Designing an antibody Fv against carbon monoxide dehydrogenase subunit G

The target is carbon monoxide dehydrogenase subunit G from Aeromicrobium: MKSIERHLAVNKPARLVWDYLSDFRSTNDWDPGTKQTTRESGDGGVGTVYKNVSEFAGNEVEITYTVTEVTPGSSITLAGESKSFTSTDTITVDGSETEARVTYVAEFDFHGLAKLAEPFAGLPLKKLGDDAAEQMQQELEKI

The starting Fv, with each chain numbered sequentially, is: VH: EVQLVESGGGLVQPGGSLRLSCAASEFSIDEYLISWVRQAPGKGLEWVSVILGDIIINYADSVKGRFTISRDSSKNTLYLQMNSLRAEDTAVYYCARQYSTRGFDYWGQGTLVTVSS VL: DIQMTQPPSPLFASVGDRVTITCRASQSIENDLAWYQQKPGKAPKLLIYKASTLQSGVPSRFSGSGSETEFTLTISSLQPDDFATYYCQQLFNVPFTFGQGTKVEIK

Every structure and outcome described here is a model's prediction, and none comes from an experiment.

1. The first variant makes the light-chain swap N93→H in CDR-L3. Predicted binding is essentially unchanged, and the starting design remains the incumbent, the best design so far. The asparagine lies against target G122 and L123 and hydrogen-bonds to their backbone. Histidine keeps those bonds, adds a bond to the backbone of target F120, and shifts its packing to target F120, L123 and P124. A longer list of contacts need not mean a better design.

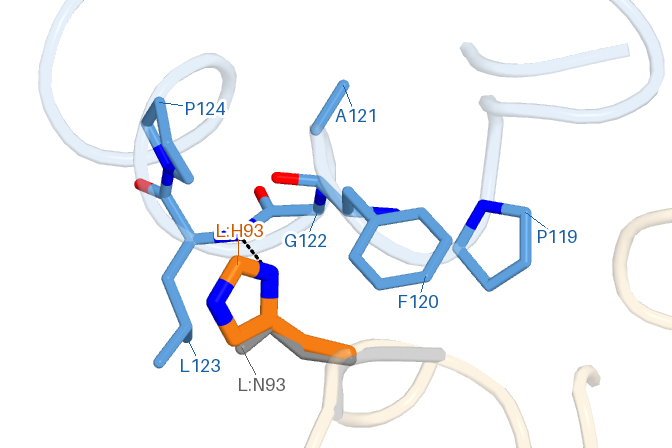
Light-chain N93→H beside target P119 to P124, with the old side chain in gray, the new one in orange and target residues in blue. In every panel, a dashed line is a polar contact in that particular model; a bond that most other predictions lack is treated as absent in the text.

2. Light-chain V94→K, also in CDR-L3, is predicted to weaken binding. Valine touches target F120 while its backbone hydrogen-bonds to that of target P119. Lysine still touches F120, but the backbone bond disappears, as do the bonds from neighbouring light-chain N93. Extra packing elsewhere on target A117 and F120 does not compensate. A long, charged side chain probably unsettles the loop at this nonpolar patch.

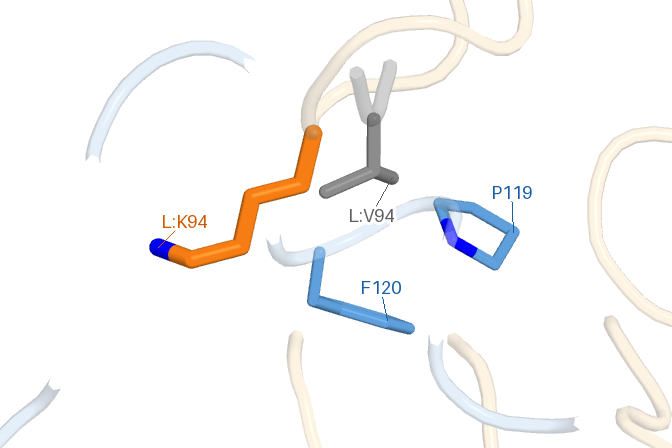
Light-chain V94→K with target P119 and F120.

3. With light-chain N93→Y, predicted binding is reduced. Tyrosine spreads over target F120, G122, L123 and P124 but makes none of the backbone hydrogen bonds that asparagine and histidine make. Those bonds appear to be worth more than the added surface, even with a new salt bridge between light-chain E30 and target K2.

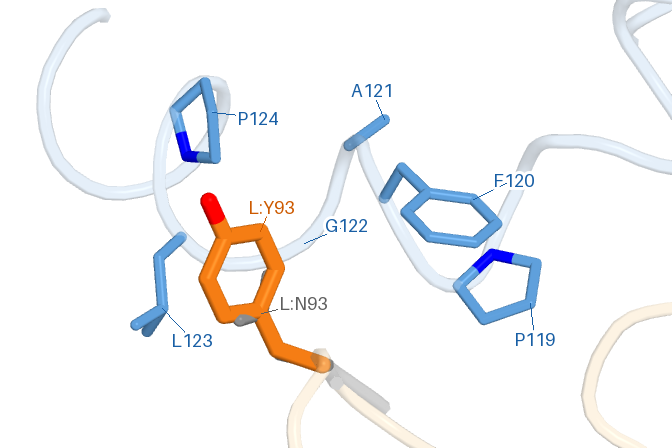
Light-chain N93→Y along target residues P119 to P124.

4. Light-chain E30→W, in CDR-L1, leaves predicted binding about where it was, so glutamate stays. In the incumbent, the glutamate only grazes target K2 and S3, whereas tryptophan rests against K2. An aromatic ring can cover the hydrocarbon part of a lysine, but here that brings no net advantage.

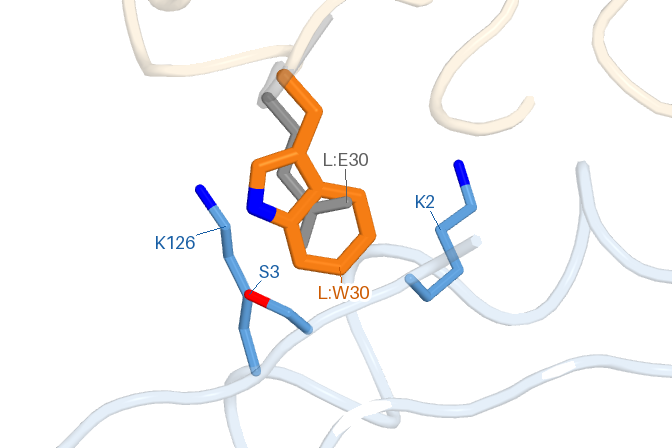
Light-chain E30→W near target K2, S3 and K126.

5. The variant carrying light-chain F96→I in CDR-L3 is far inferior by the score. Phenylalanine sits against target P119, a familiar pairing of an aromatic ring with proline. The isoleucine variant cannot be placed on the target with confidence, so its contacts are unknown. A shorter, branched side chain plausibly fails to replace the flat ring.

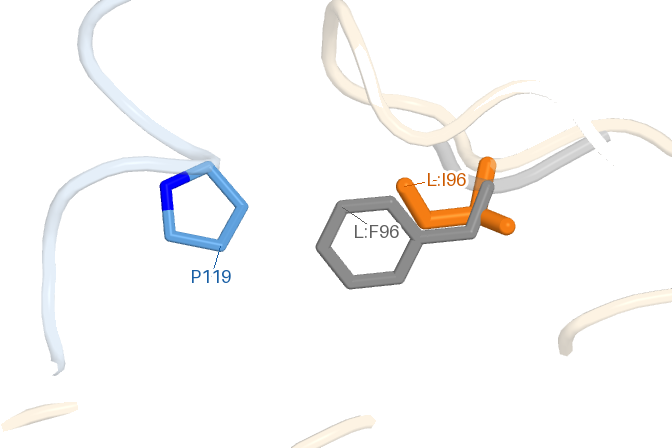
Light-chain F96→I with target P119, the variant overlaid on the earlier design's pose.

6. This variant combines heavy-chain E31→D in CDR-H1, heavy-chain I56→L in CDR-H2 and light-chain N93→S. Predicted binding is improved, and it becomes the incumbent. The heavy-chain residues behave much as before, with position 31 brushing target L116 and position 56 lying against target F120. Serine keeps the packing on target G122 and L123 and the bond to the L123 backbone, but not the bond to G122. Elsewhere, the backbone of light-chain S28 gains a hydrogen bond to target K126, and light-chain E30 bonds to the backbone of target S3. There are apparent costs too: target E118 loses its bond to heavy-chain S100 and lies near the like-charged light-chain D32, while light-chain F92 leaves target L123. Because the swaps arrive together, none can be credited alone.

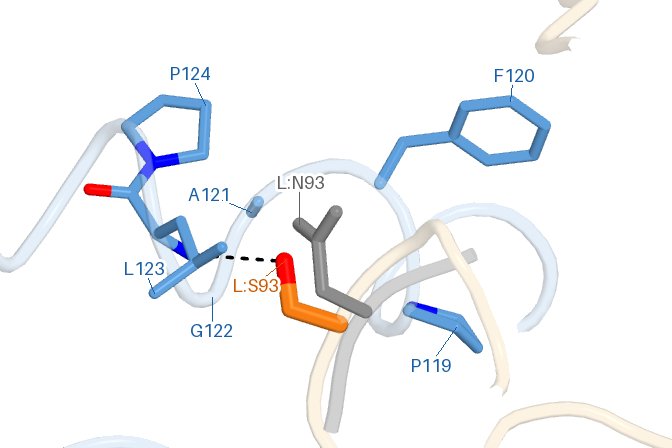
Light-chain N93→S beside target P119 to P124.

7. Light-chain E30→L is predicted to weaken binding. In the new incumbent, the glutamate lies against target K2 and hydrogen-bonds to the backbone of target S3. Leucine preserves only the packing, and light-chain S28 and F92 both lose hold of target K126. Tryptophan was tolerated when this glutamate was scarcely engaged, which suggests that the cost of a swap depends on the design it is made in.

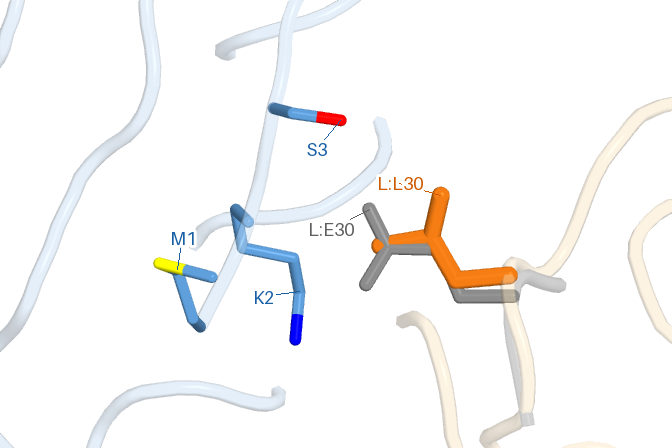
Light-chain E30→L with target M1, K2 and S3.

8. Predicted binding is sharply reduced by light-chain S93→W. Serine fits against target G122 and L123 and bonds to the L123 backbone, while the tryptophan variant yields no reliable bound structure. Taken with the tyrosine result, this suggests that a large aromatic cannot stand in for a compact polar group so close to the target's main chain.

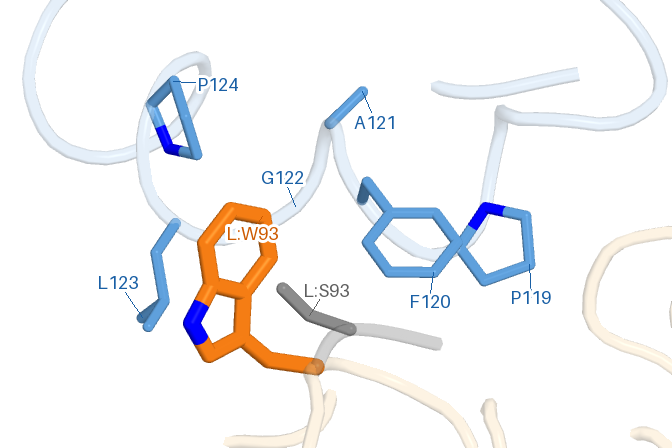
Light-chain S93→W and the target stretch from P119 to P124.

9. With heavy-chain L33→F in CDR-H1, the Fv is predicted to bind much more weakly. Leucine sits by target P119 and F120, among the binder's other nonpolar side chains. No trustworthy pose emerges for the variant. Since phenylalanine is also hydrophobic, its bulk and rigidity are the likelier problems.

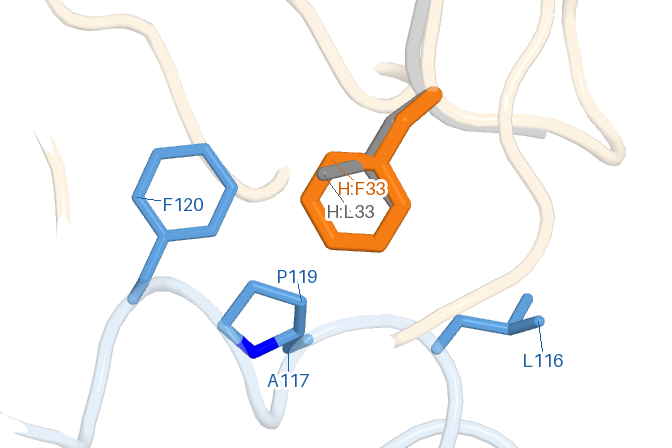
Heavy-chain L33→F superimposed on the earlier design's pose, with target L116, A117, P119 and F120.

10. Heavy-chain S100→R, in CDR-H3, is inferior by the score. Serine touches target K115 and hydrogen-bonds to its backbone. Arginine reaches target L116 and forms a salt bridge with target E118, but it gives up the backbone bond and brings its positive charge close to K115. The contacts of light-chain S28 and F92 with target K126 also go. The salt bridge seems too little to pay for these losses.

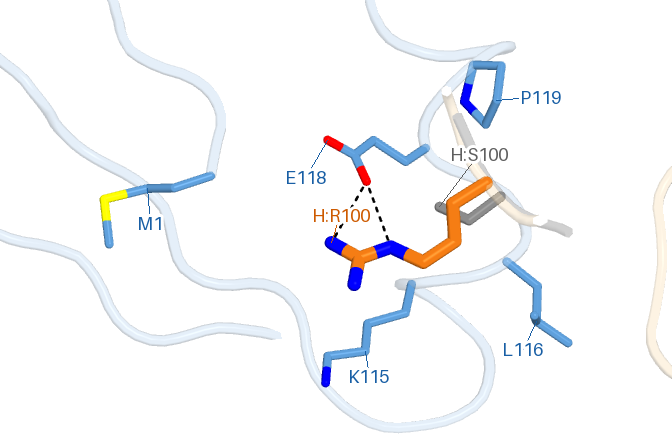
Heavy-chain S100→R among target M1, K115, L116, E118 and P119.

11. Heavy-chain D31→Y is predicted to weaken binding greatly. The aspartate makes only glancing contact with target L116, and the variant's position on the target is uncertain. The contacts do not explain so large an effect.

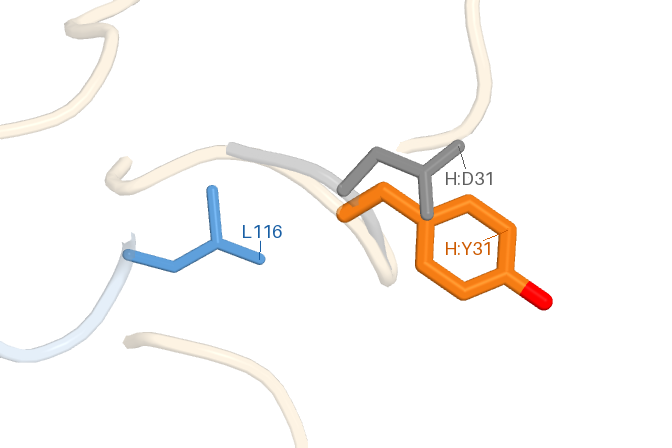
Heavy-chain D31→Y near target L116, laid over the earlier design's pose.

12. The heavy-chain S100→E variant is predicted to bind far more weakly. It has no dependable pose to set against serine's bond to the target K115 backbone. Glutamate might be repelled by target E118, but arginine also loses here with the opposite charge. A reading that fits both is that the site favors a short hydrogen-bonding side chain over a long, charged one.

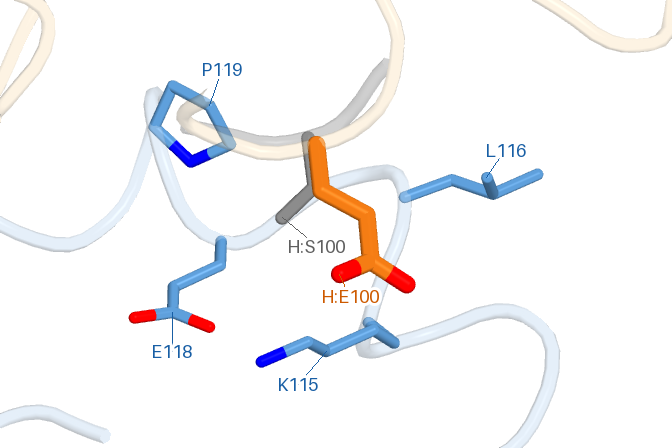
Heavy-chain S100→E placed on the earlier design's pose, with target K115, L116, E118 and P119.

13. Heavy-chain R102→D, in CDR-H3, is predicted to strengthen binding and is carried into the incumbent. Neither residue makes a lasting contact with the target, so the interface offers no direct explanation. Reversing the charge might alter the loop's shape or suit a site that includes target K2, K115 and K126, but both ideas are conjecture.

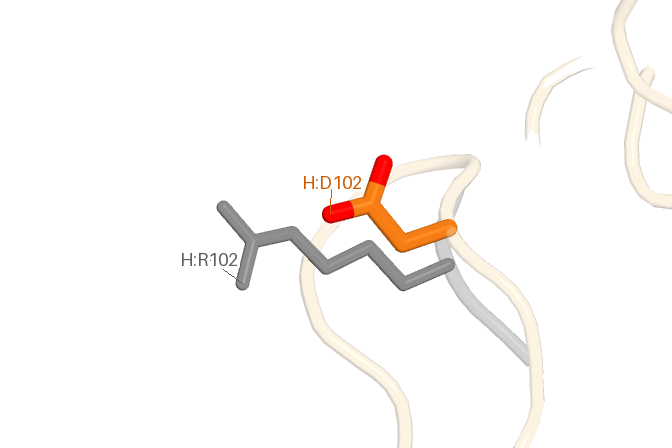
Heavy-chain R102→D, with no target residue near enough to draw.

14. Heavy-chain D30→L in CDR-H1, heavy-chain L56→D and light-chain S93→Y are made together. Predicted binding is greatly reduced. Heavy-chain position 30 loses its faint touch on target L116, and position 56 now presents a charge to the nonpolar ring of target F120. Tyrosine covers target F120 through P124 but again lacks the bond to the L123 backbone. In addition, light-chain I2 parts from target L123, and light-chain S28 loses its bond to target K126. Tyrosine was unfavorable alone in an earlier design, but its share of this loss cannot be separated from the others.

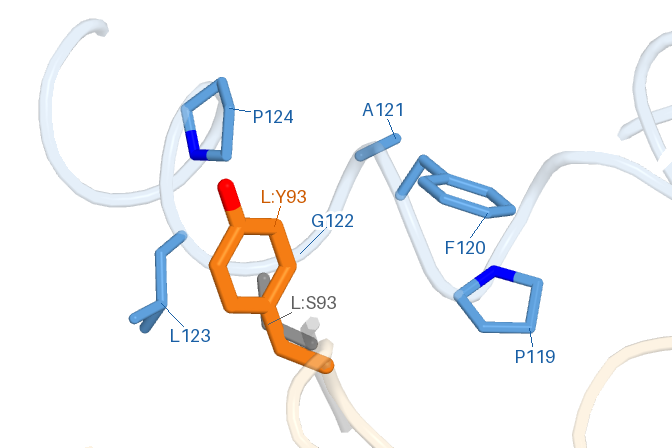
Light-chain S93→Y alongside target P119 to P124.

15. The variant with heavy-chain I55→S in CDR-H2 is superior by the score and takes over as the incumbent. Neither isoleucine nor serine engages the target consistently, so contacts do not account for the gain. A small polar residue may simply suit this part of the loop, which carries the contacting heavy-chain L52 and L56.

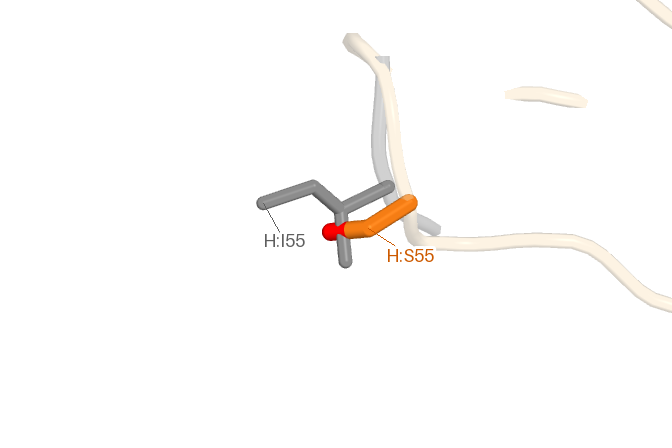
Heavy-chain I55→S, with no target residue within drawing range.

16. The heavy-chain swaps L52→F and N58→S in CDR-H2 are combined with heavy-chain S100→H. Together they are predicted to weaken binding substantially. Leucine contacts target L116 and A117, whereas phenylalanine keeps only L116, and position 58 skims target F120 either way. Histidine trades the bond to the target K115 backbone for a bond to target E118, from which heavy-chain T101 withdraws. New packing by heavy-chain L33 on target L116 and heavy-chain L56 on target A117 does not rescue the variant. The lost backbone bond echoes the arginine result, though any of the swaps could contribute.

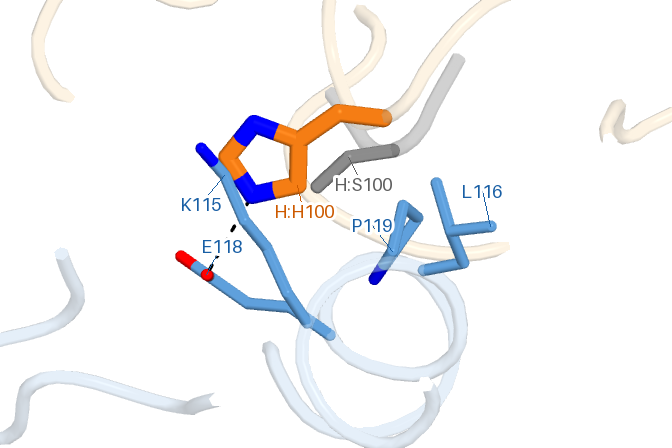
Heavy-chain S100→H with target K115, L116, E118 and P119.

17. Light-chain F96→Y leaves predicted binding effectively unchanged, and the incumbent keeps phenylalanine. Both rings rest on target P119. Light-chain S93 gains a bond to the backbone of that proline, while heavy-chain V50 loses contact with target F120. Set beside the isoleucine result, this suggests that the aromatic ring is what matters here.

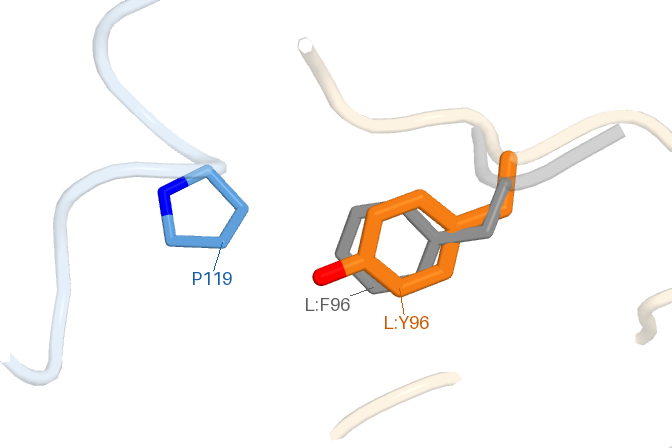
Light-chain F96→Y next to target P119.

The best design overall is variant 15, which carries heavy-chain E31→D, I55→S, I56→L and R102→D with light-chain N93→S. It is predicted to bind much more tightly than the starting Fv, and its interface is modelled with confidence.

Its sequence is: VH: EVQLVESGGGLVQPGGSLRLSCAASEFSIDDYLISWVRQAPGKGLEWVSVILGDSLINYADSVKGRFTISRDSSKNTLYLQMNSLRAEDTAVYYCARQYSTDGFDYWGQGTLVTVSS VL: DIQMTQPPSPLFASVGDRVTITCRASQSIENDLAWYQQKPGKAPKLLIYKASTLQSGVPSRFSGSGSETEFTLTISSLQPDDFATYYCQQLFSVPFTFGQGTKVEIK

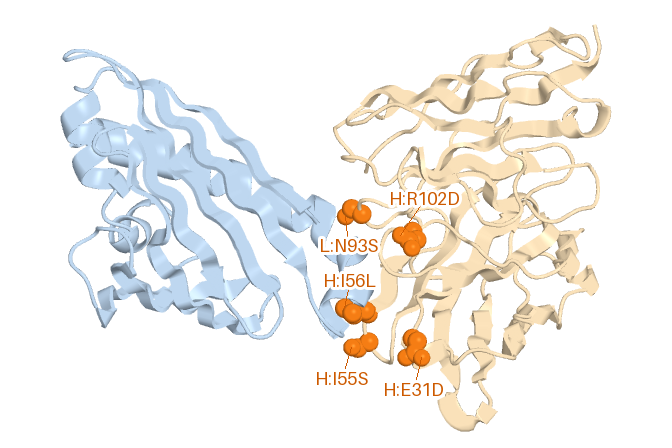
The whole final complex, with the target in pale blue, the binder in pale orange and side chains that differ from the start as orange spheres.

The predictions favor a binder that fits nonpolar side chains around the target's helical stretch from K115 to K126. Heavy-chain L33, V50 and L56 and light-chain V94 surround target F120, while heavy-chain L52 and Y99 cover target L116. Target P119 is best met by an aromatic ring at light-chain 96, either phenylalanine or tyrosine.

They also favor hydrogen bonds to the target's backbone. Serine at heavy-chain 100 reaches target K115, a compact polar residue at light-chain 93 reaches target L123, and the main chain of light-chain V94 pairs with target P119. At the target's N-terminal strand, acidic light-chain E30 and D32 engage target S3 and K2 respectively. Away from direct contact, aspartate at heavy-chain 102 and serine at heavy-chain 55 are preferred, for reasons that remain uncertain.

The choices to avoid, according to these predictions, are large aromatics at light-chain 93 and at heavy-chain 31 and 33, long charged residues at heavy-chain 100, lysine at light-chain 94, isoleucine at light-chain 96, and leucine in place of an engaged light-chain E30. Across these variants, extra packing or a new salt bridge is generally a poor trade for a residue's hold on the target's backbone.